Side-chain replacements in a nanobody against acylphosphatase

The target is a bacterial acylphosphatase: MSKVCTIAWVHGMVQGVGFRYSTQREALRLGLTGYARNLDDGSVEVLACGEAERVETLIAWLKAGGPRSARVDKVLTQPHQPDREYADFGIRY

The starting nanobody, numbered sequentially rather than by an antibody scheme, is: QLQLVESGGGLVQPGGSLRLSCEASGFTFSINVMGWYRQAPGKQRELVAFIDGDGDTLYADSVKGRFTISRDNAKNTVYLQMNSLRPEDTAIYYCAKLIPPSLVPYGGSYGYWGKGTPVTVSS

Backbone model:
Amino acid sequence: MSKVCTIAWVHGMVQGVGFRYSTQREALRLGLTGYARNLDDGSVEVLACGEAERVETLIAWLKAGGPRSARVDKVLTQPHQPDREYADFGIRY
Amino acid sequence: QLQLVESGGGLVQPGGSLRLSCEASGFTFSINVMGWYRQAPGKQRELVAFIDGDGDTLYADSVKGRFTISRDNAKNTVYLQMNSLRPEDTAIYYCAKLIPPSLVPYGGSYGYWGKGTPVTVSS
């Protein structure tokens, strides 16, 4: 009931700069599951599932710029109910 | 069942304006990221503008300040107001609904899109 999933598309200088690994660490710290995945358009797709407040915290962290090594220009978000459950927070390719 | 129908394209002079519309059906429009891609002959399809359900927008650098994306959730319609048009804006413009890449066919990472509406900027 309190578990939600949100997908975020993060645009900027976010590939090749450790962004997915930093996002994974932040998500795990917050107890979230899902994934971070590079897309062909240069963006990173982040699926985050867990307690609504914790998901919102991760999204805010992304919008605030994520790790220092990246430049986040925009984050677009959408509620998303995946067709499978995620037990961890992985890096996807 | 999912349908995206673009309209509003045409021939326009440099410096002119056009407004593209995209009427959507077959999904919950108001929560989905919607937007526009374009493709010129011989070039890769490129992002133009996207807007999420909260109203946050993303623009390609080449169109910032000239194009404005908006949505009308009551009409299930997304719009692209294109001002100060240049010949390099000539392309087929596609309305798009973003989908997670795991659901996107090979060769498309940004979702489902319609037939497109051609825009030609020429004197």

All structures and binding effects here are computed predictions, and experiments might show otherwise.

1. The first mutant carries S102W in the nanobody's CDR3, where serine only grazes target R37. In the prediction, S102W appears detrimental to binding, and the starting design remains the baseline. The mutant cannot be placed reliably on the target, so the cause is uncertain, though an indole may be too bulky for this edge of the interface.

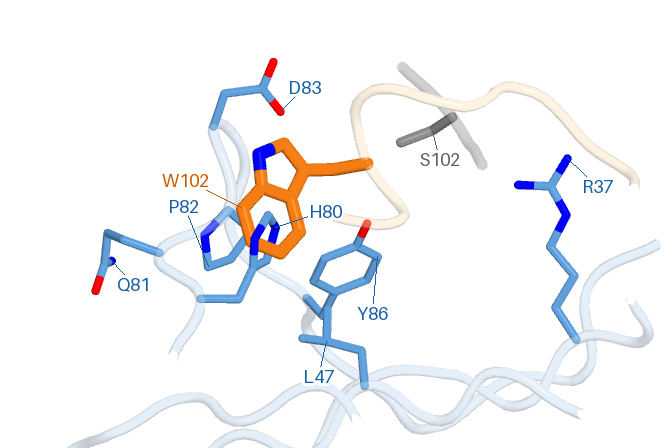
S102W is laid onto the baseline pose, with the old side chain gray, the new one orange and target residues, including R37, H80 and Y86, blue. Throughout, dashed lines are the polar contacts of just the one model drawn; the discussion ignores those that don't recur across predictions.

2. D54P replaces a CDR2 aspartate in marginal contact with target T77. Against the target, it makes for an essentially unchanged binder in the model and is not kept. Proline brushes T77 just as lightly, which suggests that the carboxylate contributes little here.

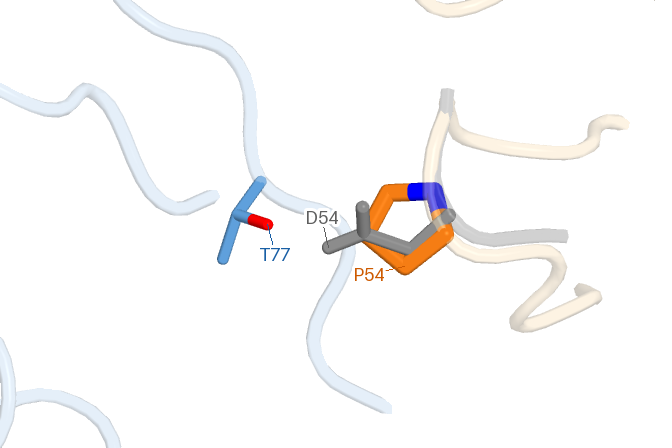
D54P is shown beside target T77.

3. P101I alters a CDR3 proline that rests against target strand residues L39 and E45. The thing to know about P101I is that it strengthens the predicted interaction, and it enters the baseline. Isoleucine keeps both contacts, reaches target R37 and forms a backbone hydrogen bond to E45. Unlike proline, it has an amide hydrogen to donate, and its branched side chain probably covers more of the nonpolar stems of the charged residues.

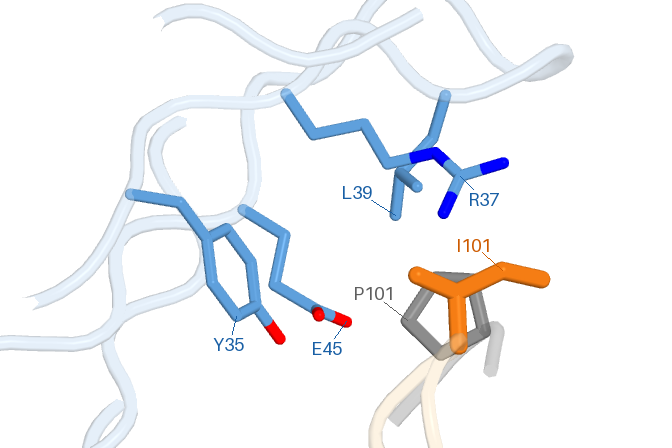
P101I is shown with target Y35, R37, L39 and E45.

4. D56K reverses the charge of a CDR2 aspartate that forms a salt bridge with K63, on a target helix. Placed in the baseline, it shifts predicted binding very unfavorably and is discarded. No dependable complex emerges, but the likely cause is that an attractive ion pair gives way to two positive charges facing each other.

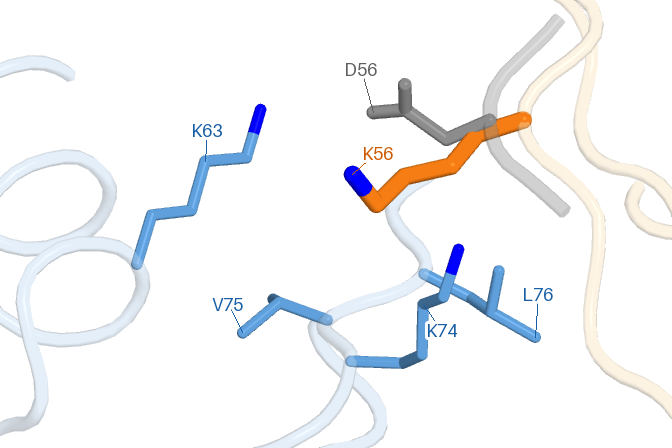
D56K is shown with target K63, K74, V75 and L76.

5. F50V shrinks a CDR2 phenylalanine that just reaches target L76. This mutant is expected to bind less tightly than the baseline, so F50 stays. Valine itself sits against L76, but nanobody L58 loses its contact with that leucine, and the salt bridge from nanobody D56 to target K63 disappears. The aromatic ring may therefore serve to hold neighboring CDR2 residues in position.

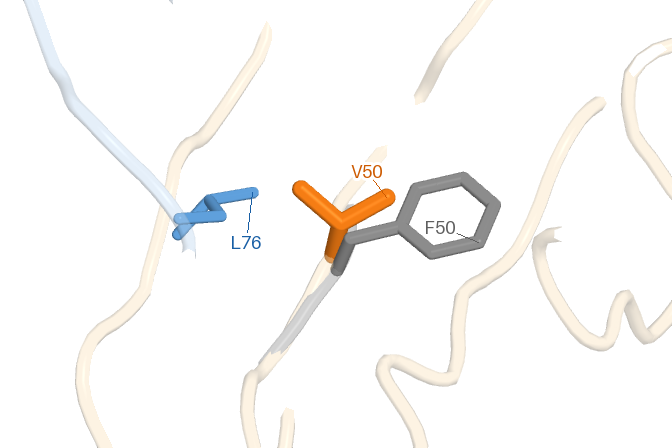
F50V is shown beside target L76.

6. This mutant combines I31P in CDR1 with D52W in CDR2. The isoleucine lies against target P79, while the aspartate contacts target L76 and hydrogen-bonds to the backbone of T77. The pair appears highly detrimental to predicted binding, and neither replacement is kept. With no trustworthy structure, the two effects cannot be separated: proline may distort CDR1, and tryptophan puts a large ring where a small hydrogen-bond acceptor fits.

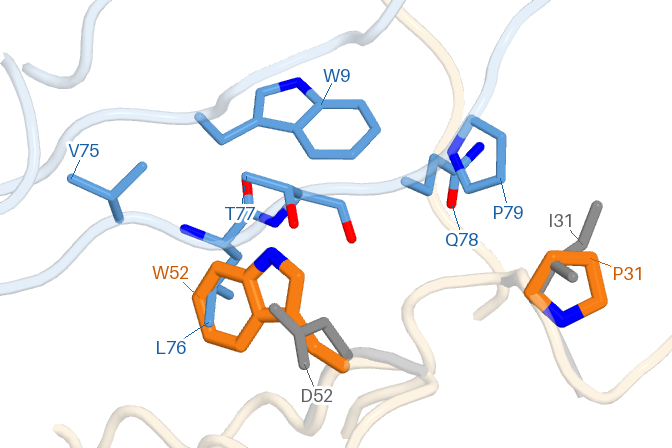
I31P and D52W are laid onto the baseline pose near target W9, L76, T77 and P79.

7. D52W now comes with D54S, replacing both the aspartate bonded to the backbone of target T77 and the one that merely skims that residue. Against the target, the combination makes for a far worse predicted binder and is dropped. The model again finds no convincing arrangement. Because D52W is common to this mutant and the previous one, and position 54 tolerates proline, suspicion falls on the tryptophan, although it is not tested alone.

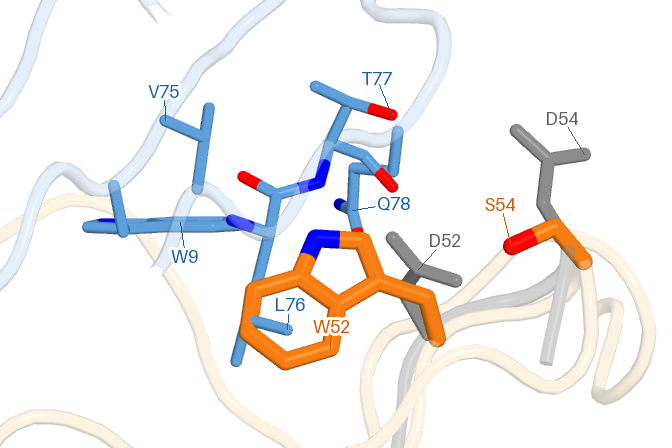
D52W and D54S are laid onto the baseline pose near target L76, T77 and Q78.

8. P100N and I101L change adjacent CDR3 residues. The proline nestles against target I7, W9 and H80, and the isoleucine against target R37, L39 and E45, with a backbone hydrogen bond to the last. The main point about this pair is that it greatly weakens the modelled interaction, so the baseline stands. The new contacts cannot be assigned with confidence. Losing a rigid, nonpolar ring could be responsible, as could the different branching of leucine.

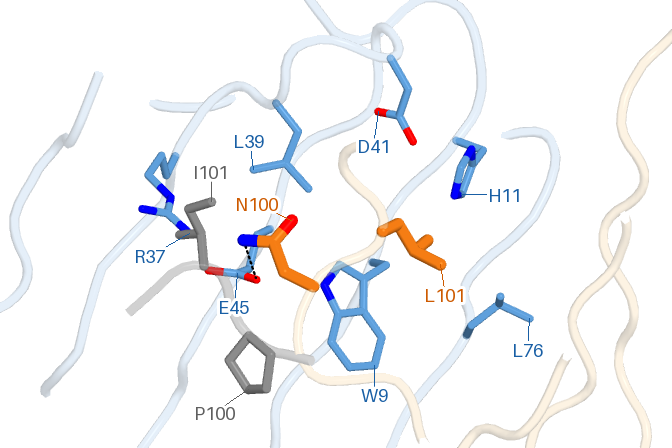
P100N and I101L are shown with target residues including W9, R37, L39 and E45.

9. L58R puts a charge on a CDR2 position where leucine contacts target H11, K74 and L76. Introduced into the baseline, it shifts computed binding sharply for the worse and is not retained. The binding geometry is unresolved, but arginine plausibly spoils a nonpolar contact while bringing a positive charge close to that of K74.

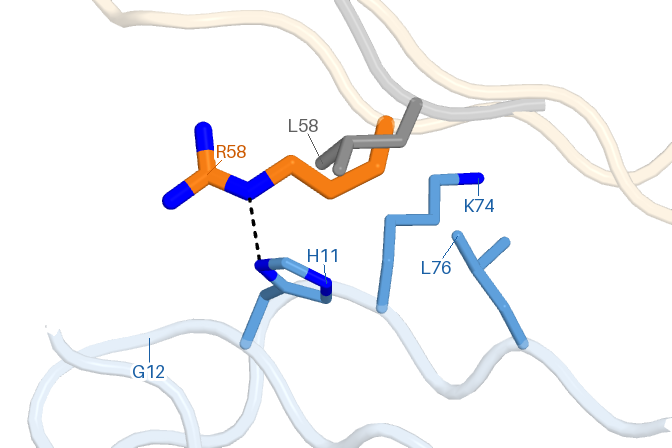
L58R is shown with target H11, G12, K74 and L76.

10. S102L revisits the CDR3 serine, which in the present baseline lightly touches target Y35. By prediction, this mutant should bind about as well as the baseline, and serine stays. Leucine makes only a glancing contact with target R37, so its extra nonpolar surface seems to find little to cover.

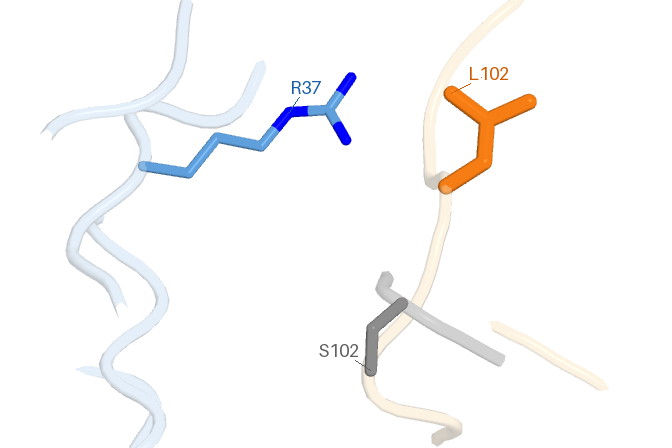
S102L is shown near target R37, with the baseline nanobody laid onto the mutant's pose.

11. L98P replaces a CDR3 leucine that leans on target W9. It appears inconsequential for predicted binding and is not carried forward. Proline preserves the W9 contact, while nanobody N32 gains a hydrogen bond to target Q78 and nanobody S102 settles against target Y35. These additions bring no evident net benefit, and the tryptophan apparently does not require leucine as its partner.

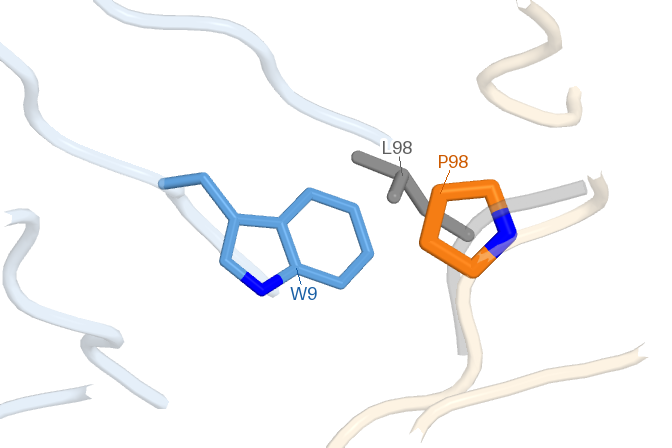
L98P is shown beside target W9.

12. L98R exchanges the same leucine, still against target W9, for arginine. It makes for a better binder in the model and joins the baseline. Arginine keeps the W9 contact, hydrogen-bonds to target H11 and S43, and forms a salt bridge with D41 in a target loop. Nanobody F50 also closes onto target L76. The likely advantage is that arginine can lie along the indole and still reach polar partners that neither leucine nor proline can engage.

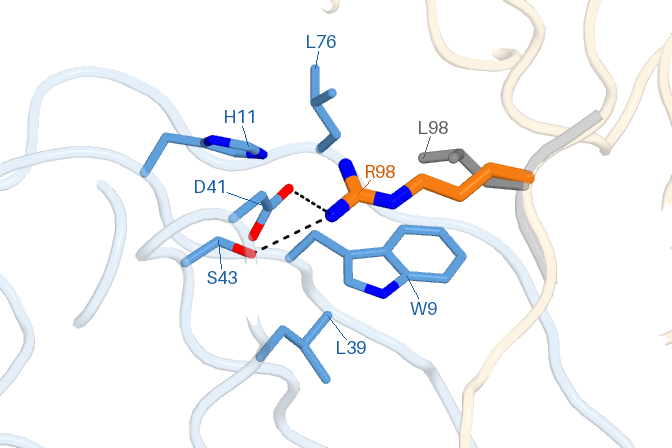
L98R is shown with target residues including W9, H11, D41 and S43.

13. L103F enlarges a CDR3 leucine that sits against H80 in a target loop. What matters about L103F is that it leaves the predicted interaction much as it is, so leucine is retained. Phenylalanine keeps H80 and extends to target D83, but an aromatic ring probably gains little from meeting a carboxylate.

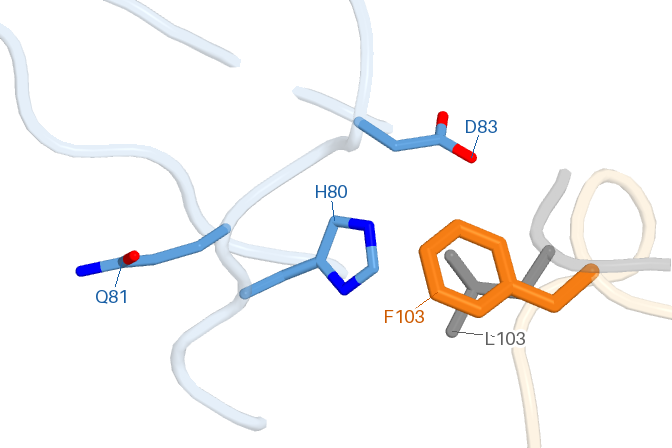
L103F is shown with target H80, Q81 and D83.

14. Y106R and G111F change two CDR3 residues that have no persistent contact with the target. Placed in the baseline together, they shift predicted binding very favorably, and both are kept. Neither new side chain makes a lasting target contact. Elsewhere, nanobody F50 gains target H11, and nanobody I101 trades target L39 for Y35. These small rearrangements do not readily explain so large an effect. A change in the shape or stiffness of CDR3 is possible, and the credit cannot be assigned to either replacement alone.

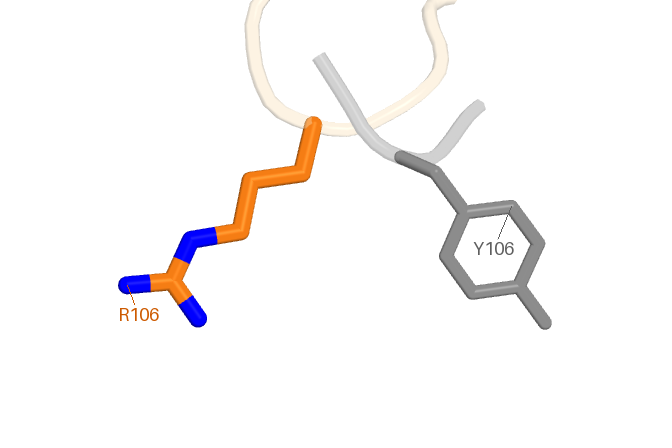
Y106R is shown with no target residue close enough to be drawn.

15. L103S substitutes a small polar residue for the CDR3 leucine resting on target H80. The mutant is expected to bind about as tightly as the baseline and is not adopted. Serine scarcely reaches H80, while nanobody S102 gains a hydrogen bond to target Y35. That bond may compensate, but since phenylalanine is also neutral, the simpler inference is that side-chain size matters little at position 103.

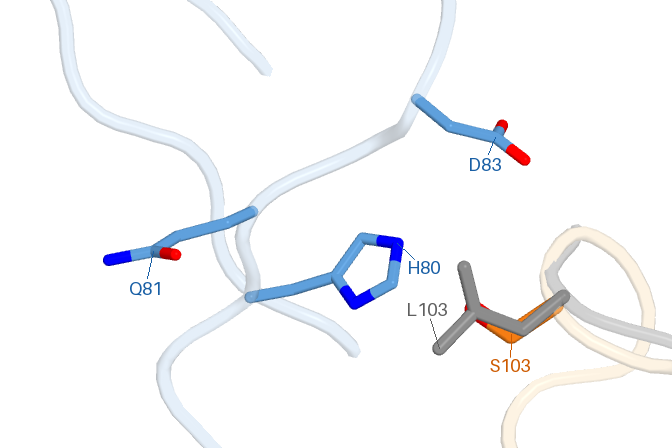
L103S is shown with target H80, Q81 and D83.

16. F50L in CDR2 is paired with P100Y in CDR3. The phenylalanine now contacts target H11 and L76, and the proline target I7, W9 and H80. The pair appears severely detrimental to computed binding, and the baseline is unchanged. No reliable complex is available to apportion the loss. Leucine may lack the support that the ring at 50 seems to give, as with valine, and tyrosine may not fit the space that proline occupies.

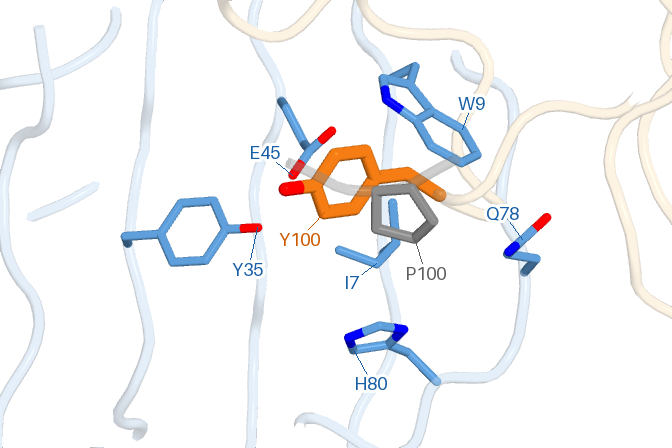
P100Y is laid onto the baseline pose among target residues including I7, W9 and H80.

The best design carries L98R, P101I, Y106R and G111F, has a confidently modelled interface, and is predicted to bind far better than the starting nanobody. Its sequence is: QLQLVESGGGLVQPGGSLRLSCEASGFTFSINVMGWYRQAPGKQRELVAFIDGDGDTLYADSVKGRFTISRDNAKNTVYLQMNSLRPEDTAIYYCAKRIPISLVPRGGSYFYWGKGTPVTVSS

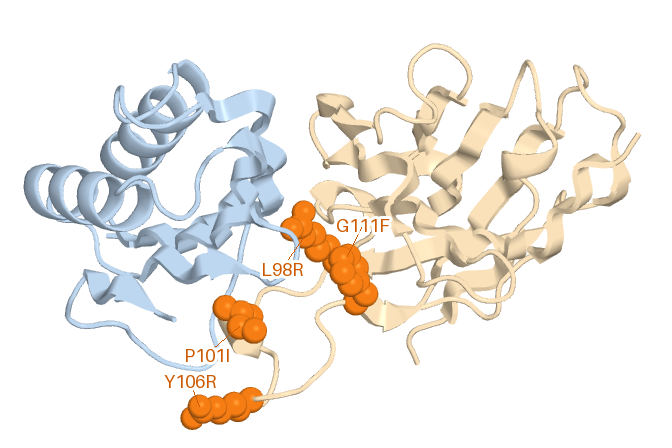
The whole final complex is shown with the target pale blue, the nanobody pale orange and the side chains that differ from the start as orange spheres.

The predictions favor a binder that covers the target's strands around W9 and L76 with nonpolar surface and meets the surrounding charges with opposite ones. In CDR3 this means arginine at 98, spanning target W9, H11, S43 and D41, and isoleucine at 101, with its backbone bonded to target E45. The favored loop also keeps the compact P100 against target I7, W9 and H80, although the evidence for it comes only from double mutants. R106 and F111 are favored as a pair, despite making no steady contact with the target.

In CDR2 the predictions favor an aromatic ring at 50, an acid at 56 opposite target K63, a nonpolar side chain at 58 beside target H11 and K74, and probably a small acceptor at 52 for the backbone of target T77. In CDR1, I31, N32 and V33 together contact target W9, L76, Q78 and P79, but their individual preferences are untested.

The changes to avoid are positive charge at 56 or 58, a smaller side chain at 50, tryptophan at 102 and probably at 52, and possibly any loss of the proline at 100. Nanobody positions 54 and 103 tolerate the replacements tried, with no predicted gain in binding.